# Reading a nanobody interface one swap at a time

The starting design was a nanobody modelled against a bacterial ABM domain-containing protein.

Target sequence: MFVDLSFFELEEGMQPEFEQAFRVLIAAAREAEGCVSSELVRLDEAQRYVWVERWVSREAHNAFNERLFGELLPRLPDFERYARRLVERDGEGYVVI

Starting nanobody: QVQLVESGGALVQPGGSLRLSCAASGFTSGILLERWYRQAPGKEREWVAGIYAVNGATSYEDSVKGRFTISRDDARNTVYLQMNSLKPEDTAVYYCAKLVRLPSGRYKEYWGQGTQVTVSS

Predicted starting complex, target first:
């Protein structure tokens, strides 16, 4: 099982707009081939979130990401305005236990 | 090897206009999103505008919306920032950035060296 973690920090007060936009992304992920689970976690720290994705393989995740950046996010361009992705905290890998 | 070079920064009066350019060389496939950032003295670098490669969709930071326009010229592999109605608070070093998906499936952001914009009487 392949796991991908993406961290976000928001502008103050943008949580409702961010979460609304993320419903579209998670609905699409959950319907994608090879998706085991997809969840947005609101962290205890204010304005911080993590997107937890579980996929049957890296290839299934990569296929969804092509759609994410090629189709979904370009239809939600204001997403960049609401959130800053914390790339240095992102991680991906396989389950070992 | 990908390199990004900004140009067009200058000293201008308030209300003036500038056009910034970001020329890329050593282009790799997988370009997803092209952005402009700026950093004023003593402040953190902030996002200004973005444009998606696939469909040209744009977005802007609130304080520049209606004044700045991001655009692409695919033939020249160049991204522009047209800045109109410039204000002293627009004074900053402007950076272009390009988000690329590598063949491995990982993401990498490439940055230019920056170009200075100064808005002053």
């Amino acid at each position: 099982m392949f796991v991908d973690l993406s961290f976000f920090e928001l502008e103050e007060g943008m949580q409702p707009e961010f979460e609304q936009a993320f419903r579209v992304l998670i609905a699409a992920a959950r319907e994608a081939e090879g998706c085991v689970s997809s969840e947005l976690v609101r962290l205890d720290e204010a304005q911080r979130y993590v997107w937890v994705e579980r996929w049957v393989s890296r290839e299934a995740h990569n296929a969804f990401n092509e759609r994410l950046f090629g189709e979904l996010l370009p239809r939600l361009p204001d997403f960049e305005r609401y959130a800053r992705r914390l790339v240095e905290r992102d991680g991906e890998g396989y389950v070992v236990i | 090897q990908v390199q990004l070079v900004e140009s067009g920064g200058a000293l201008v009066q308030p209300g003036g206009s500038l056009r910034l350019s970001c020329a890329a060389s050593g282009f790799t496939s997988g370009i997803l999103l092209e952005r402009w950032y700026r950093q004023a003295p003593g402040k953190e670098r902030e996002w200004v505008a973005g444009i998606y490669a696939v469909n040209g969709a744009t977005s802007y930071e609130d304080s520049v919306k209606g004044r700045f326009t991001i655009s692409r010229d695919d033939a020249r592999n160049t991204v522009y920032l047209q800045m109109n109605s410039l204000k002293p608070e627009d004074t900053a070093v402007y950076y272009c950035a390009k988000l690329v998906r590598l063949p491995s499936g990982r993401y990498k952001e490439y940055w230019g060296q920056g170009t200075q914009v100064t808005v002053s009487s």

Residues are numbered sequentially along each chain, not by an antibody scheme. Every structure and outcome here came from computation, and none was confirmed by experiment.

The nanobody sat against a helical face of the target. Its CDR2 residues Y52, V54, A57 and S59 covered the target's G70, L73, P74 and P77, while L32 in CDR1 and L99 and Y107 in CDR3 gathered around target F69. Target E80 lay against the binder's L33 and W47, with a salt bridge to binder R35 and a hydrogen bond to binder Y52. Further salt bridges joined binder D62 to target R81 and binder R101 to target E66.

Each candidate was made from, and compared with, the best design so far, called the reference.

## Y52->W

The Y52->W candidate was predicted to bind far more tightly than the starting design. In CDR2, tyrosine had rested against target L73 and P74 and hydrogen-bonded to E80. Tryptophan gave up that bond, kept the nonpolar contacts and also reached target F69, so its larger ring probably covered this hydrophobic patch better. This candidate became the reference.

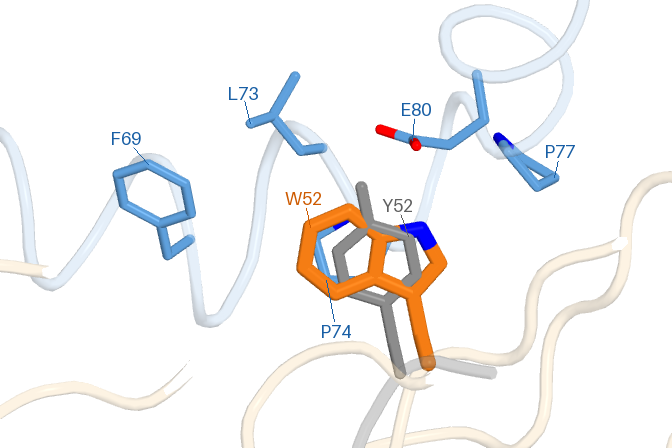
Y52->W beside target F69, L73, P74, P77 and E80, with the old side chain gray, the new one orange and target residues blue. Only one of the repeated predictions is pictured each time, with dashes for its possible hydrogen bonds; a bond that most other predictions lack is treated as absent in the text.

## S104->D

After S104->D, the binder was expected to bind about as before. Neither side chain at this CDR3 position engaged the target steadily. Elsewhere, binder Y107 gained a hydrogen bond to the backbone of target N65, while binder R101 lost its salt bridge to target E66, changes that may have cancelled. The swap was set aside.

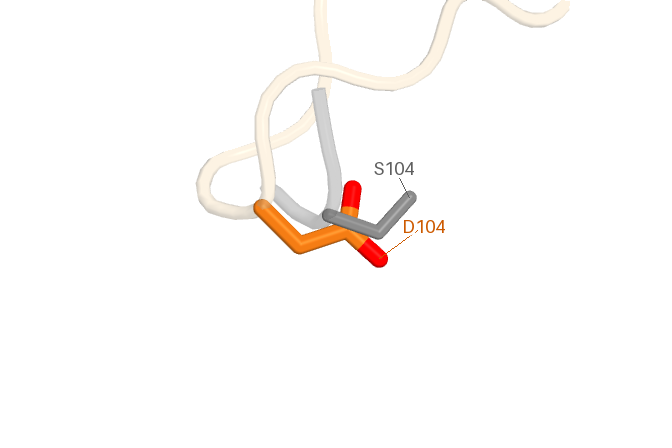
S104->D, with no target residue near enough to draw.

## G56->N

In the G56->N candidate, the modelled interaction was about as strong as before. This CDR2 position had no lasting contact with the target as either glycine or asparagine, and the reference stayed the same.

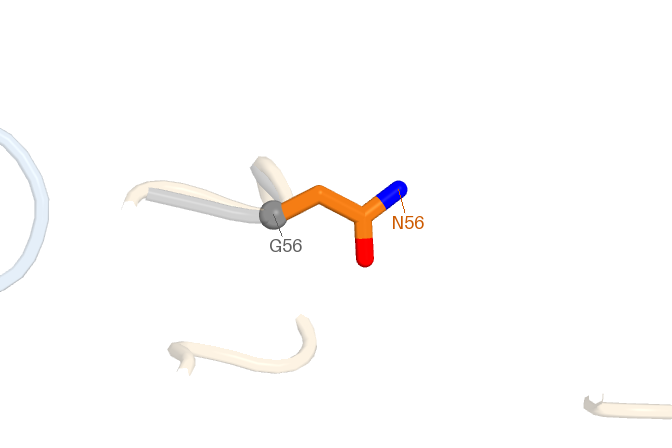
G56->N, with no target residue in drawing range.

## N55->G

With N55->G included, the binder was predicted to fall far short of the reference. The CDR2 asparagine had leaned on target P74 and hydrogen-bonded to its backbone. With glycine, the complex could not be modelled reliably, so loss of that anchor was only a plausible explanation.

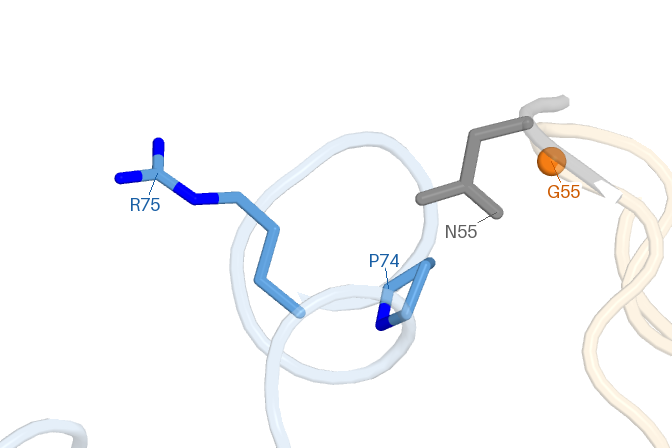
N55->G near target P74 and R75.

## V54->T

For V54->T, the verdict was weaker predicted binding. Valine in CDR2 had sat against the ring of target P74, whereas threonine only grazed G70 and P74. The two side chains are similar in shape, which suggested that a hydroxyl was a poor substitute for a methyl on this nonpolar surface.

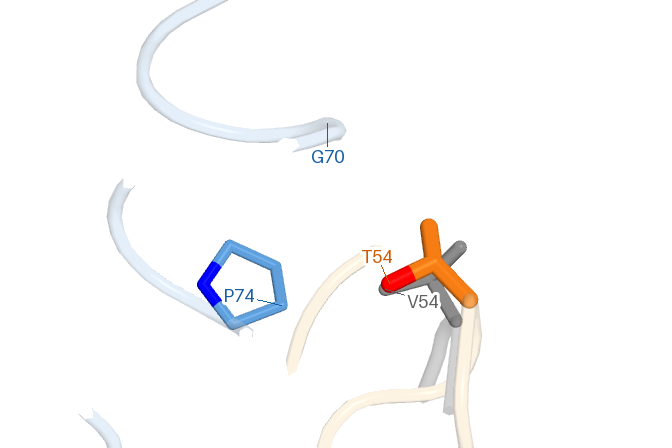
V54->T beside target G70 and P74.

## N55->M

The N55->M candidate was expected to bind far less tightly than the reference. Methionine still touched target P74 but could not donate the hydrogen bond to its backbone. Binder V54 also shifted from target P74 to G70, and binder A57 lost target P77. Together with the glycine result, this suggested that the asparagine's bond held CDR2 in place.

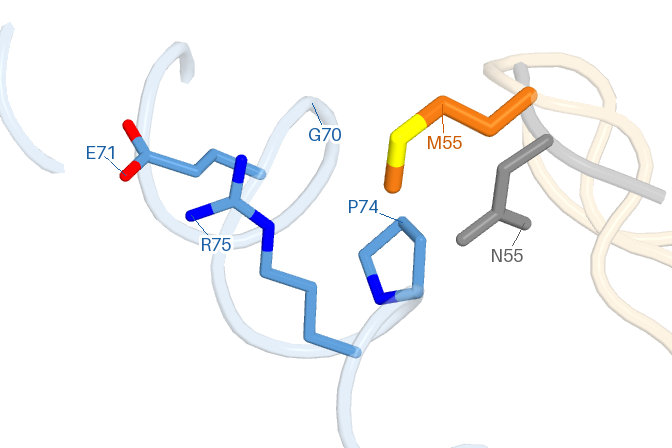
N55->M with target G70, E71, P74 and R75.

## A57->T

After A57->T, the binder was predicted to bind much more loosely. The CDR2 alanine had nestled against target P77, and the candidate gave no dependable arrangement to inspect. A side chain branching so near the backbone may have been too bulky there.

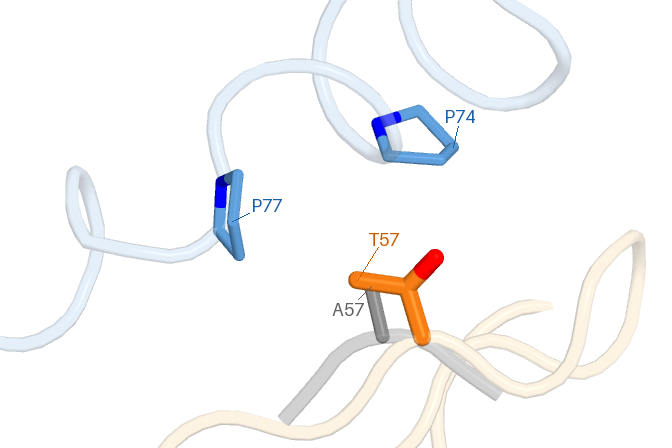
A57->T near target P74 and P77.

## W52->L

In the W52->L candidate, the computed interaction was greatly weakened. Tryptophan had spanned target F69, L73 and P74, but with leucine the nanobody's placement became uncertain. Hydrophobicity alone was apparently insufficient without the broad, flat ring.

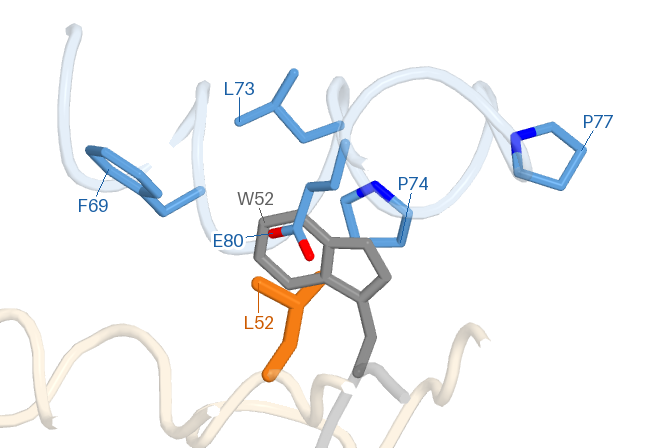
W52->L among target F69, L73, P74, P77 and E80.

## R35->Y

As long as it carried R35->Y, the binder was expected to underperform the reference. The CDR1 arginine had formed a salt bridge with target E80, while tyrosine found no steady partner. Binder W52 gained contact with E80, but the bridge from binder D62 to target R81 disappeared. Like charges also drew together, binder R45 near target R84 and binder E61 near target E11. Poorer charge pairing was the likely cost.

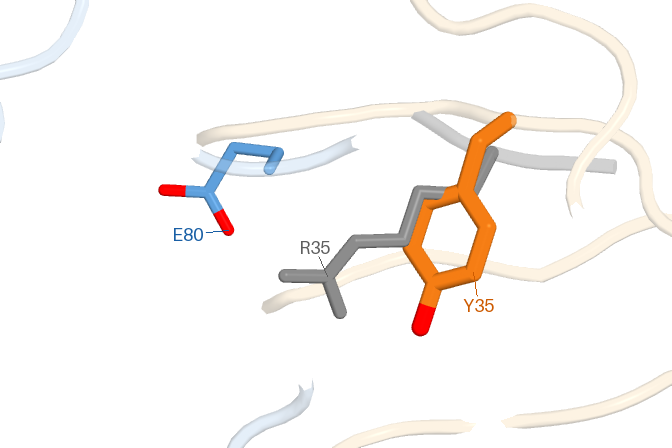
R35->Y beside target E80.

## V54->K

The prediction for V54->K came down to much worse binding. Valine's contact with target P74 had no trustworthy counterpart, because this candidate could not be placed with confidence. A long, charged side chain presumably suited the proline surface even less than threonine had.

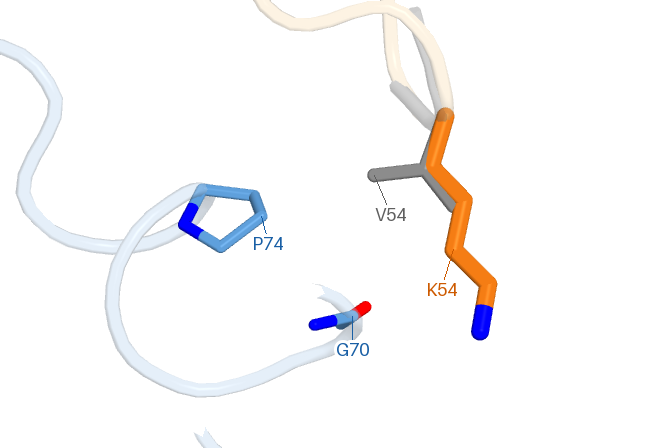
V54->K laid onto the earlier design's pose, near target G70 and P74.

## L33->Y

The L33->Y candidate was predicted to hold the target far less tightly than the reference. Leucine in CDR1 had lain against target E80, and tyrosine kept that contact while adding a hydrogen bond to it. The contacts did not explain the drop, a reminder that an extra bond need not improve a design.

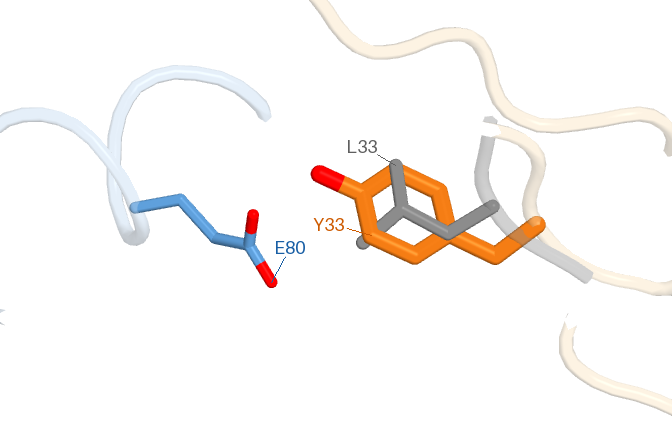
L33->Y next to target E80.

## W52->F

After W52->F, predicted binding was far looser. Phenylalanine retained target L73 and P74 but missed F69. Binder V54 picked up target G70, while binder N55 lost its hydrogen bond to the P74 backbone. Like tyrosine, phenylalanine seemed too small to span the whole patch.

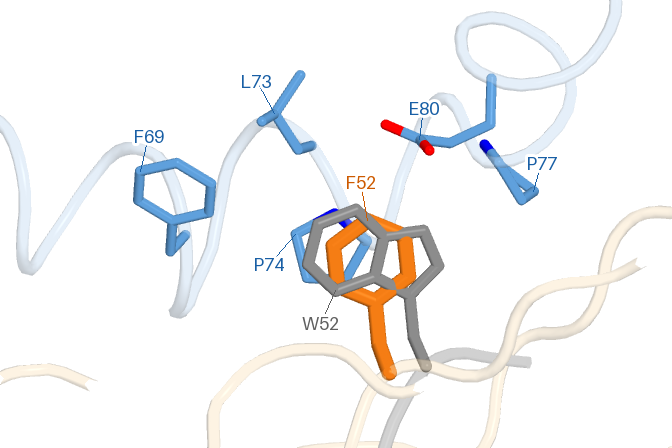
W52->F with target F69, L73, P74, P77 and E80.

## T58->M

In the T58->M candidate, predicted binding was essentially preserved. Both threonine and methionine merely brushed target P77, so this CDR2 side chain probably contributed little. The swap was not carried forward.

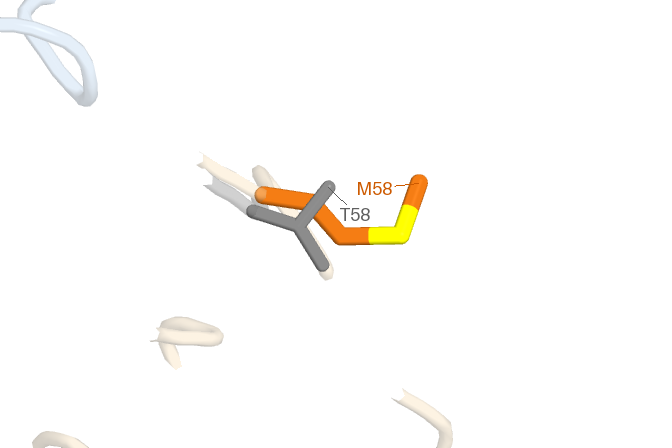
T58->M, with no target residue close enough to show.

## A57->Q

With A57->Q in place, the binder was predicted to trail the reference. Glutamine met target P77 just as alanine had, so the contacts offered no clear cause. Along with the threonine result, this suggested a preference for a small residue, with flexible glutamine perhaps easier to accommodate than branched threonine.

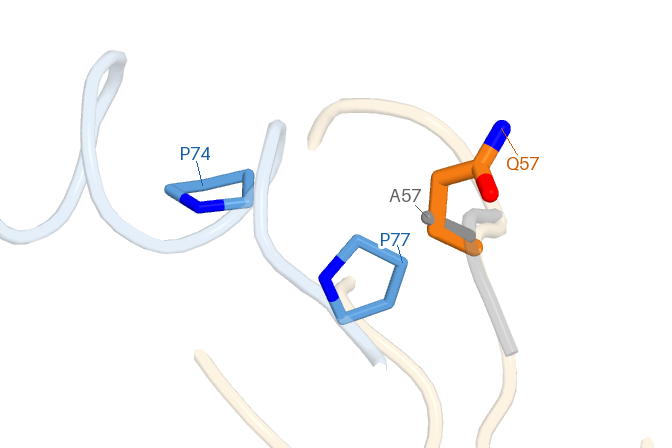
A57->Q near target P74 and P77.

## L32->V

For L32->V, the upshot was better predicted binding. Leucine in CDR1 had touched target F69, whereas the shorter valine made no persistent contact. That loss did not explain the gain, although a smaller residue may have eased crowding around F69. The candidate became the reference, now carrying Y52->W/L32->V.

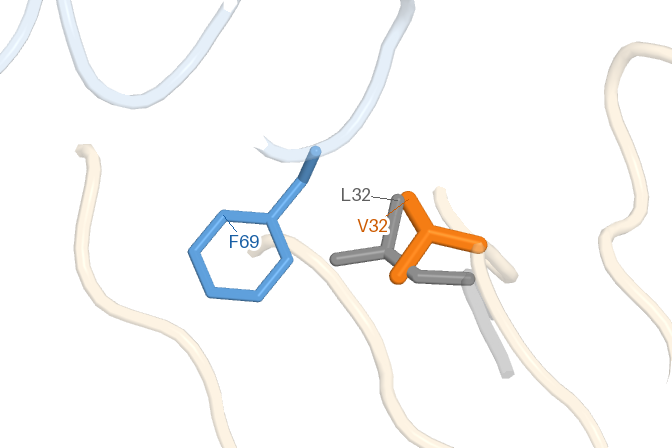
L32->V beside target F69.

## V54->K on the V32 background

Made from the new reference, the V54->K candidate was expected to bind far less tightly. Lysine lost valine's contact with target P74 and only skimmed G70. This supported the idea that the position needed a compact, nonpolar side chain in either background.

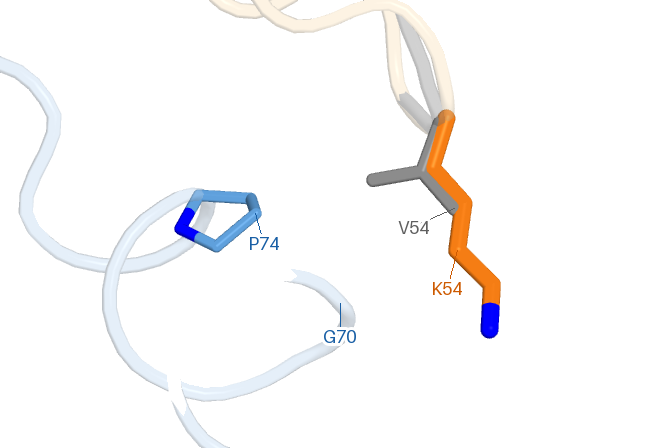
V54->K with target G70 and P74.

## S104->D on the V32 background

After S104->D, the binder was predicted to bind more tightly than the reference. Serine had made only glancing contact with target N62, whereas the aspartate residue hydrogen-bonded to it through its own backbone. Binder R106 gained a salt bridge with E92 on a target strand, and binder L33 settled back against target E80.

Since the new bond did not use the carboxylate, the swap may have acted by adjusting the shape of CDR3. It had been neutral alongside binder L32, so its benefit appeared to depend on context. This candidate became the reference.

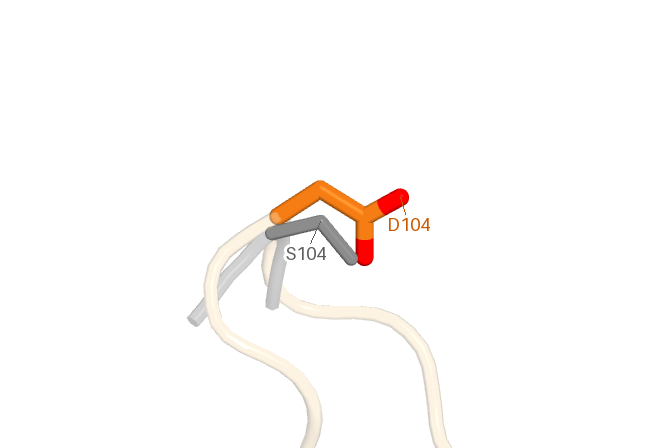
S104->D, with no target residue near enough to be drawn.

## G56->N on the V32/D104 background

With G56->N included, the binder was predicted to track the reference closely. Position 56 again made no stable target contact before or after the swap. Neighbouring binder N55 stopped leaning on target P74, at no evident cost, and glycine was retained.

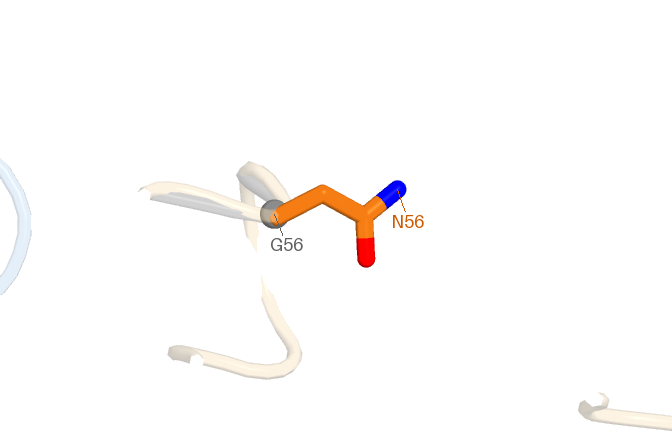
G56->N, with no target residue within drawing distance.

## Y52->W/L32->V/S104->D

The best design of the series combined Y52->W/L32->V/S104->D. Its predicted binding was far better than that of the starting design, and its interface was modelled with confidence.

Final nanobody: QVQLVESGGALVQPGGSLRLSCAASGFTSGIVLERWYRQAPGKEREWVAGIWAVNGATSYEDSVKGRFTISRDDARNTVYLQMNSLKPEDTAVYYCAKLVRLPDGRYKEYWGQGTQVTVSS

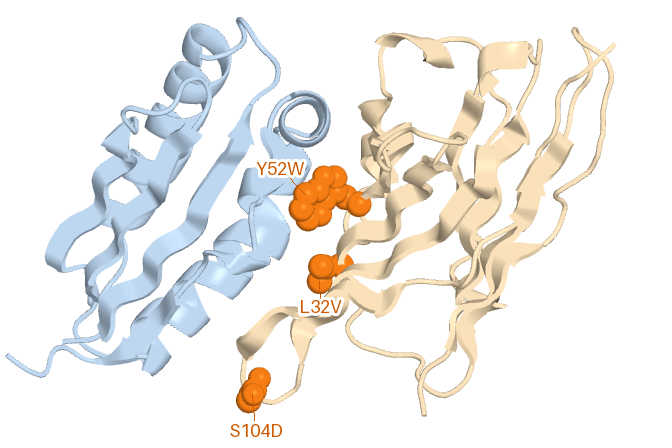
The whole final complex, with the target pale blue, the binder pale orange and the side chains that differ from the start as orange spheres.

## What this target wants from a binder

The predictions favored a closely fitted CDR2 over the target's F69, L73, P74 and P77. That meant a broad tryptophan at binder position 52, a compact nonpolar valine at 54, an asparagine at 55 to bond with the P74 backbone, and a small alanine at 57. Binder positions 56 and 58 tolerated the swaps tried, without gain.

Around that core, the favored design paired opposite charges: binder R35, D62, R101 and R106 with target E80, R81, E66 and E92, respectively. Of these, only R35 was probed directly. Binder L99 and Y107 also lay against target F69 but were never varied. The predictions preferred leucine over tyrosine at binder position 33, valine over leucine at 32 and, once that valine was present, aspartate over serine at 104.

In the binder, they argued against shrinking W52, putting polarity or charge at 54, removing the hydrogen-bonding amide at 55, enlarging A57, and giving up the positive charge that faced target E80.